User: The target is coenzyme PQQ synthesis protein D from Clostridia.

Target sequence: MSRVKIKDRNYLEQIPVKNPEFPWKENEQGIVTVDMVHKGLFDKLAQKLWITPKVSHIKLDRFGSFVWKQIDGSRSLIEIGILVKEEFGDKAEPLYERLAKYFDMLKNNRFVSYRKQ

Starting antibody Fv, with heavy (HC) and light (LC) chains each numbered sequentially: VH: QVQLKQSGAELMKPGASVKISCKATGYTITDHPMEWVKQRPGHGLEWIGEIYLKNNYINYNEKFKGKATLTADTSSNTAYMQLSSLTSEDSAVYYCARESRIRIGGRIVNAIDFWGQGTSVTVSS VL: DIQLTQSPASLSASVGETVTITCRASGNINSNFAWYQQKQGKSPQLLVYNINRLADGVPSRFSGSGSGTQYSLKINSLQPEDFGNYYCQHSDIDALTFGGGTKLELK

Predicted starting complex, target first:
Amino acid sequence: MSRVKIKDRNYLEQIPVKNPEFPWKENEQGIVTVDMVHKGLFDKLAQKLWITPKVSHIKLDRFGSFVWKQIDGSRSLIEIGILVKEEFGDKAEPLYERLAKYFDMLKNNRFVSYRKQ
Amino acid sequence: QVQLKQSGAELMKPGASVKISCKATGYTITDHPMEWVKQRPGHGLEWIGEIYLKNNYINYNEKFKGKATLTADTSSNTAYMQLSSLTSEDSAVYYCARESRIRIGGRIVNAIDFWGQGTSVTVSS
Amino acid sequence: DIQLTQSPASLSASVGETVTITCRASGNINSNFAWYQQKQGKSPQLLVYNINRLADGVPSRFSGSGSGTQYSLKINSLQPEDFGNYYCQHSDIDALTFGGGTKLELK
């Protein structure tokens, strides 16, 4: 398909699942913040000294916030891309390059994992 | 058939606030983003921000955060922009403008297809 | 954010001439690129969208072109009603940017 040129189709057929250990919320404008919770003993000590916060608040941009909300454990990256195209049109182009880069970042930071096929 | 009618000219004192209205007819404002644009005499067009009610989305040009506030009233089909803490730098013509989705085969492209008539704001020195 | 640089800032031409206005982007941009015409004392009006598509009612003497970082508006056989200001514009998900404008004046 001319719309899927950047990554192996096997990569884009993966189904992402949110990490349930990282709660998230959205503001009134639909912008998502994901809370990375620190659990180590060192983090608890730093918290008592008021140096390091217990939670890192990761604010997503508009593209990232919309994509995050589409991760339901059932949609593949391709299916999420269809929804992104419907929402943003050509403003999201190059769509699947942006999407792949974003999901690589999410995966590497443990915000998501992929279901086994 | 689509029209955007803006409120009339405003003469303001420094430090005051002003609220400009933009009433839409011929479409429902929740269906399209509304852009706000500033034009000072002898200057070009400067984007202020966008409101898109379908997704509760509001986004500002960084230069206008804290200066401009975008709101809308779906029951009257009217968008608003409030400018706060007015200075002489805020003297300009302000436009509301509708962004439309234009389908081109399997693609969706956006463009600003209708503009209001403009609202002149003059801040006395 | 992407910046758009129009040139020339001002251009004098006679009725019947052909002129070209250029718009350079600071980086590669997507196809949401448009041109607007603003006549004296009036609101801007959409002229060209999607780089090269004419808005409804726009005469065929107007044409848009470009790719990557370089875009142009060409006006063949200028008419008296074509004098005024021209602005290029690009939009992305989080930003909408206008060029600085080109004033097209009667020589």

All structures and binding changes here are computed predictions, not measurements.

If HC is edited from Y to D at position 57, is it predicted to lose grip on the target?

Model: Yes, its predicted grip loosens. HC Y57, in CDR-H2, rests against target R62. Aspartate forms a salt bridge with that arginine, and HC N59 gains contact with it, but the new negative charge sits near target E87. Repulsion and the missing ring probably outweigh the bridge.

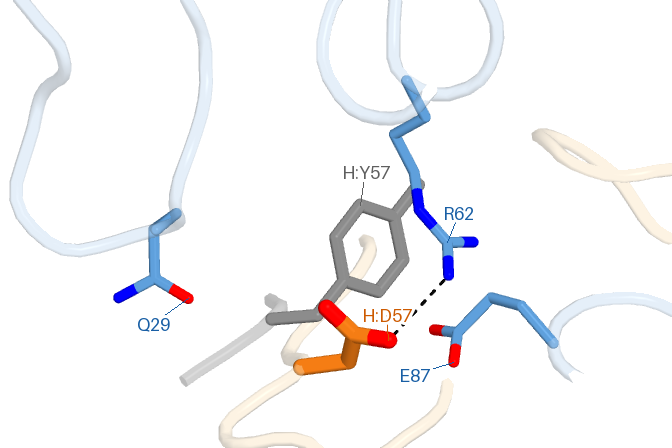
HC Y to D at position 57, with the old side chain gray, the new one orange, and target Q29, R62 and E87 blue. In every panel, a dashed line is a polar contact in that particular model; the text goes by what most predictions agree on, which may be fewer bonds.

User: Does LC I to A at position 93 retain, exceed or fall short of the parent sequence's predicted binding?

Model: It falls far short in the prediction. LC I93, in CDR-L3, nestles among target R62, F63, F88, K91 and A92, and its backbone hydrogen-bonds to R62. The alanine variant has no reliable pose, plausibly because a methyl group cannot fill this partly aromatic pocket.

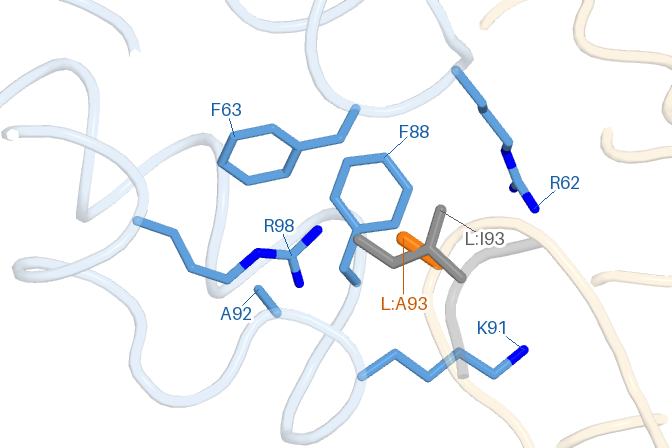
LC I to A at position 93, with target R62, F63, F88, K91, A92 and R98.

User: Is HC E to K at position 99 a predicted gain or loss?

Model: Seemingly a large loss. HC E99, in CDR-H3, forms a salt bridge with target K91. The variant cannot be placed confidently, likely because an attractive pair becomes two positive charges.

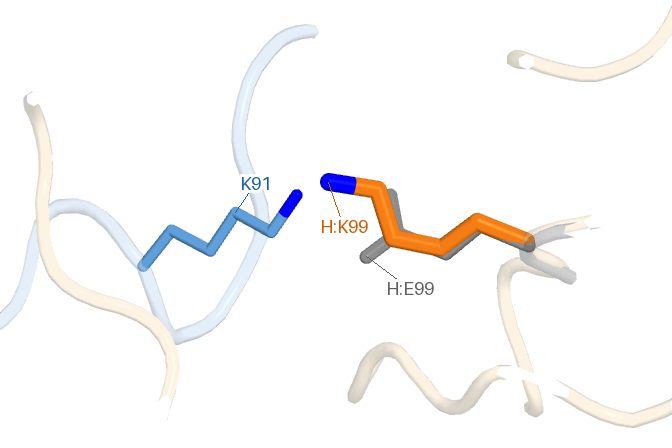
HC E to K at position 99, overlaid on the parent's pose, with target K91.

User: Tell me if HC N to Y at position 55 compromises predicted binding.

Model: Yes, predicted binding is severely compromised. HC N55, in CDR-H2, hydrogen-bonds to target E87. Tyrosine yields no dependable pose to inspect, though its rigid ring may fit poorly beside that glutamate.

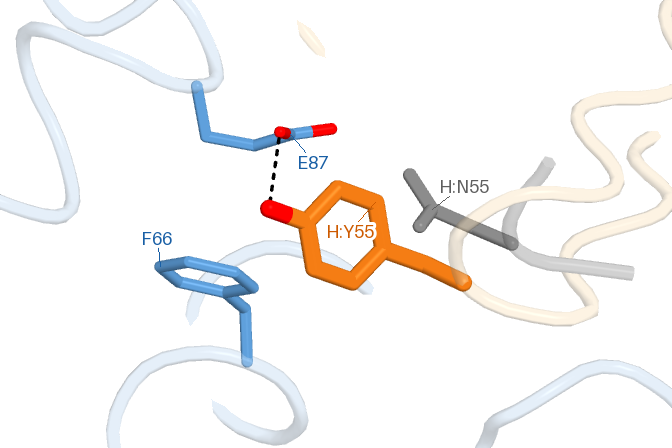
HC N to Y at position 55, with target F66 and E87.

User: True or false: with HC N to R at position 55, the antibody is predicted to bind less tightly than the parent sequence.

Model: False; it is predicted to bind more tightly. The hydrogen bond to target E87 becomes a salt bridge with added packing, suggesting that a flexible, positive side chain suits this spot. Elsewhere, HC N56 gains a hydrogen bond to target E28's backbone, and LC N32 settles against target D90 as HC R107 stops packing there. This candidate becomes the parent sequence.

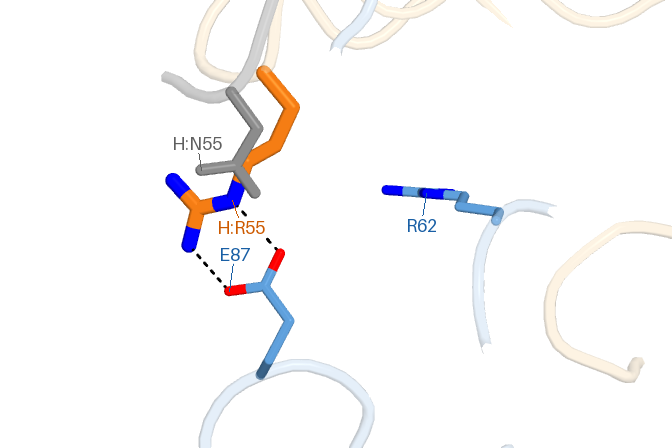
HC N to R at position 55, with target R62 and E87.

User: Would HC V to T at position 109 loosen the modelled grip?

Model: No, the modelled grip stays about the same. HC V109, in CDR-H3, lies against target D90, while the similarly shaped but more polar threonine only grazes it. That packing seems to matter little, and the parent keeps valine.

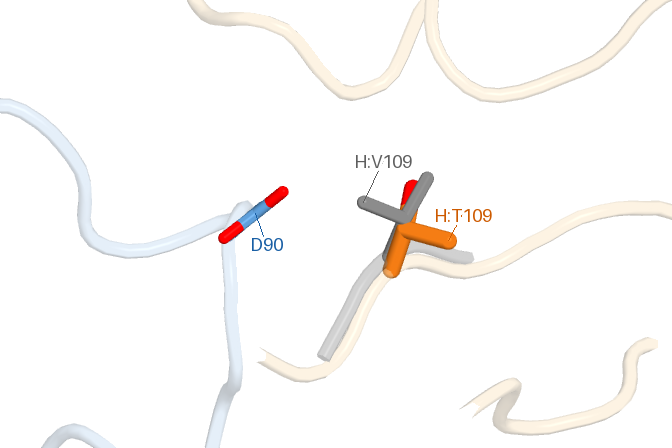
HC V to T at position 109, with target D90.

User: Determine whether HC R to D at position 55 retains, exceeds or falls short of the parent's predicted binding.

Model: It is predicted to fall short. Arginine's packing and salt bridge with target E87 disappear. Aspartate pairs with target R62 instead, but brings a like charge close to E87, which probably costs more than the new pairing earns. Arginine stays.

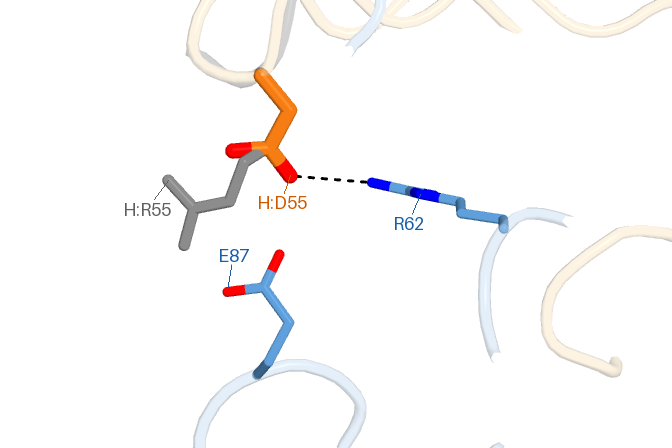
HC R to D at position 55, with target R62 and E87.

User: Do you expect a gain or a loss from HC G to A at position 106?

Model: Seemingly neither; a predicted wash. HC G106, in CDR-H3, has no consistent target contact in the parent, and alanine just brushes target K85. The methyl apparently adds little, so glycine remains.

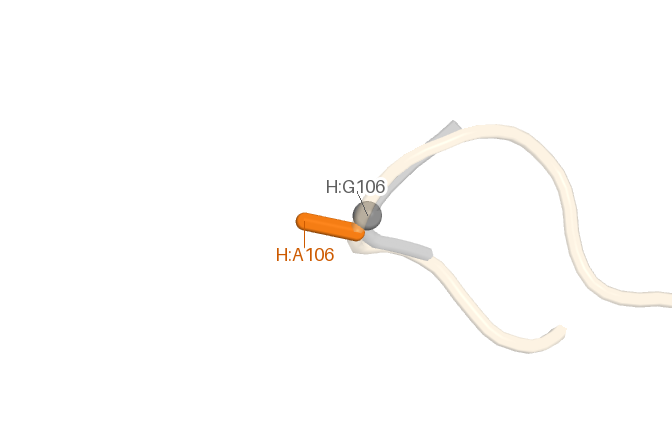
HC G to A at position 106, with no target residue close enough to draw.

User: Does LC D to K at position 92 compromise computed binding?

Model: Yes, computed binding suffers. LC D92, in CDR-L3, makes a salt bridge with target R98. Lysine loses it and only skims target K91. A positive charge is probably unwelcome near those two basic residues.

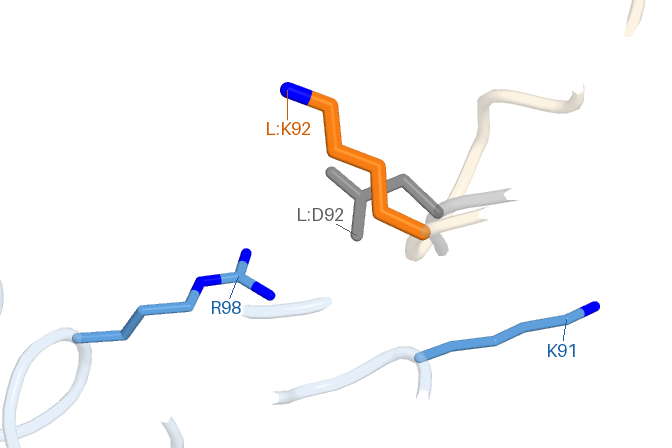
LC D to K at position 92, with target K91 and R98.

User: True or false: LC N to Y at position 30 gives weaker predicted binding than the parent sequence.

Model: False; predicted binding is tighter. LC N30, in CDR-L1, hydrogen-bonds to target K91's backbone and contacts target E93. Tyrosine gives up the bond but lies against both E93 and target P94. Aromatic rings pack well on proline, which may explain the gain. HC R101 also gains packing with target E87, while LC D92 loses its bridge to target R98. This candidate is the new parent sequence.

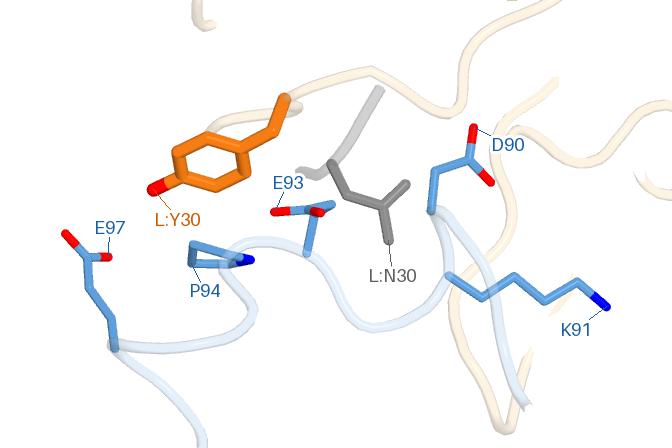
LC N to Y at position 30, with target D90, K91, E93, P94 and E97.

User: With HC Y to F at position 57, would the antibody be expected to lose grip?

Model: No, its expected grip is essentially unchanged. Phenylalanine leans on target R62 just as tyrosine does, suggesting that the ring matters and the hydroxyl is dispensable. The parent keeps tyrosine.

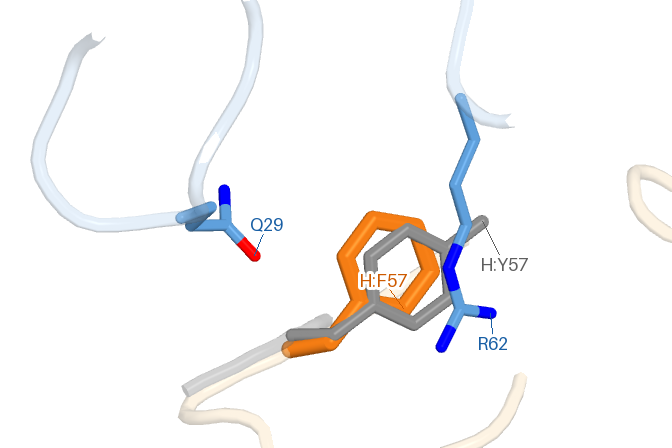
HC Y to F at position 57, with target Q29 and R62.

User: Does HC E to D at position 99 match, exceed or fall short of the parent's modelled binding?

Model: It roughly matches it in the model. The shorter acid still forms the salt bridge with target K91. LC I93 gains a backbone hydrogen bond with K91, while HC R101 loses its packing and hydrogen bond with target E87. Charge appears more important than length here. Glutamate stays.

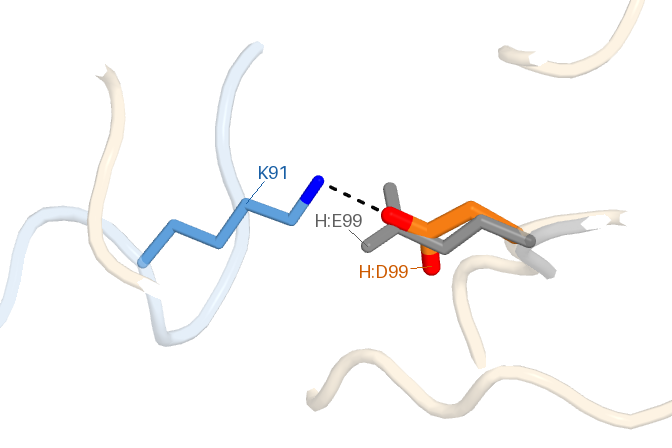
HC E to D at position 99, with target K91.

User: Is LC N to F at position 32 a gain or a loss for predicted binding?

Model: Seemingly a loss. LC N32, in CDR-L1, packs against and hydrogen-bonds to target D90. Phenylalanine bonds to D90 only through its backbone and packs against target K91, which LC S91 stops contacting. LC S31 gains contacts with target D90 and E93, but these apparently cannot replace a small polar side chain beside D90.

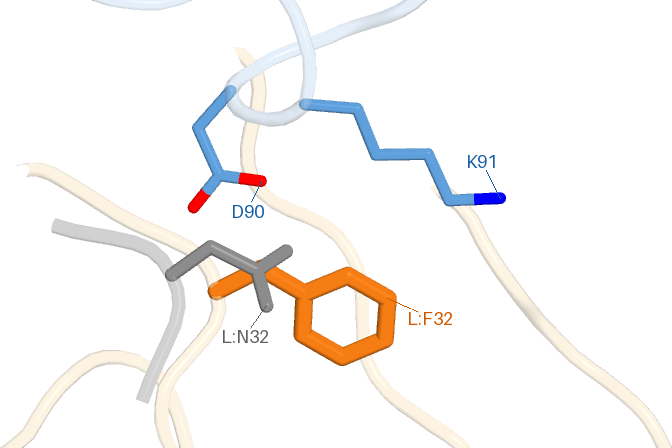
LC N to F at position 32, with target D90 and K91.

User: Tell me whether LC Y to M at position 30 compromises modelled binding.

Model: Yes, modelled binding weakens. Methionine keeps tyrosine's contact with target E93 but loses target P94. Around target D90, hydrogen bonds from HC N110 and LC N32 give way to bonds from HC R107 and LC S31. LC D92 regains target R98, and HC R101 stops packing against target E87. Amid this reshuffling, the missing ring against P94 is a plausible cause.

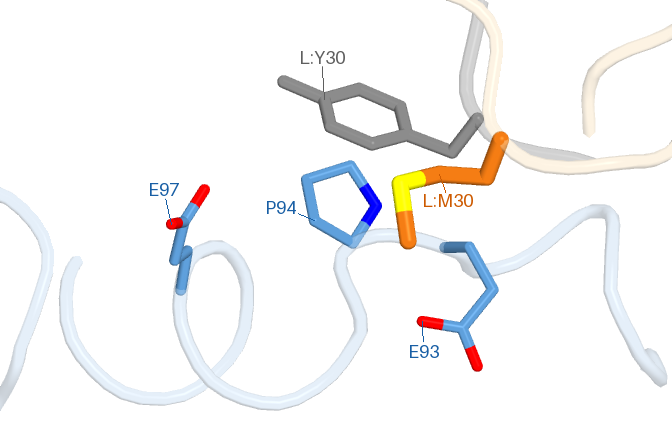
LC Y to M at position 30, with target E93, P94 and E97.

User: True or false: LC I to F at position 93 is predicted to bind less tightly than the parent sequence.

Model: True, it is predicted to bind far less tightly. Phenylalanine keeps isoleucine's contacts with target F63, F88, K91 and A92, but trades target R62 for R98. A flat ring may fit the pocket less well than a branched chain, though the contacts hardly explain so large a drop.

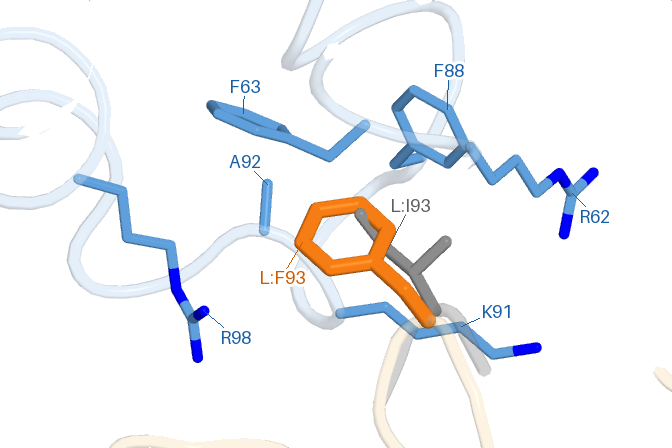
LC I to F at position 93, with target R62, F63, F88, K91, A92 and R98.

User: Would LC I to W at position 93 lose grip in the prediction?

Model: Yes, its predicted grip loosens, though less than with phenylalanine. Tryptophan contacts target F63, F88, A92 and R98, but gives up isoleucine's packing with R62 and K91. LC S91 also loses target K91. A new hydrogen bond to target D61, and the end of LC D94's close approach to that like charge, may soften the loss.

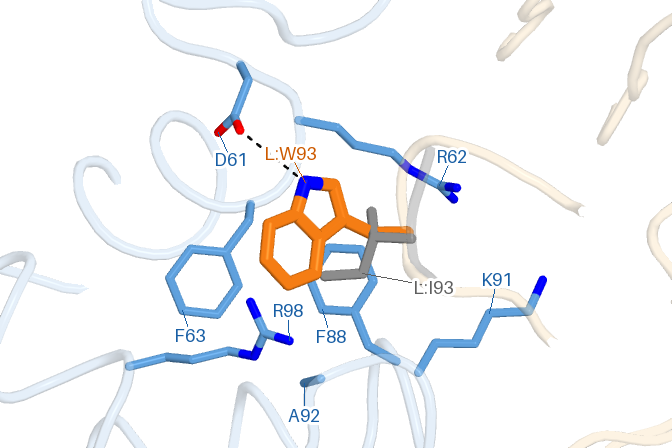
LC I to W at position 93, with target D61, R62, F63, F88, K91, A92 and R98.

User: Which design is best overall?

Model: The one carrying HC N to R at position 55 and LC N to Y at position 30. It is predicted to bind far better than the start, with moderate confidence in its interface.

Final sequence: VH: QVQLKQSGAELMKPGASVKISCKATGYTITDHPMEWVKQRPGHGLEWIGEIYLKRNYINYNEKFKGKATLTADTSSNTAYMQLSSLTSEDSAVYYCARESRIRIGGRIVNAIDFWGQGTSVTVSS VL: DIQLTQSPASLSASVGETVTITCRASGNIYSNFAWYQQKQGKSPQLLVYNINRLADGVPSRFSGSGSGTQYSLKINSLQPEDFGNYYCQHSDIDALTFGGGTKLELK

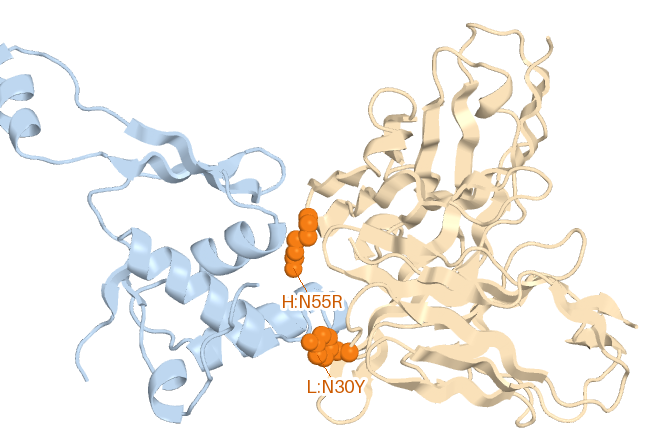
The final complex, with the target pale blue, the antibody pale orange, and the side chains that differ from the start as orange spheres.

User: What does this target want from a binder?

Model: The predictions favor isoleucine at LC 93, in the pocket formed by target R62, F63, F88, K91 and A92. They favor complementary charges: arginine at HC 55 for target E87, and either acid at HC 99 for target K91. Rings suit two places, with tyrosine at LC 30 against target E93 and P94, and tyrosine or phenylalanine at HC 57 against target R62. Asparagine suits LC 32, beside target D90. CDR-H3 also contacts target K85 through K91, and tolerates the small changes tried at HC 106 and 109.

The predictions argue against alanine or aromatics at LC 93, lysine at HC 99 or LC 92, tyrosine at HC 55, phenylalanine at LC 32 and methionine at LC 30. They also disfavor aspartate at HC 55 or 57, where a salt bridge to target R62 comes with a like charge beside target E87.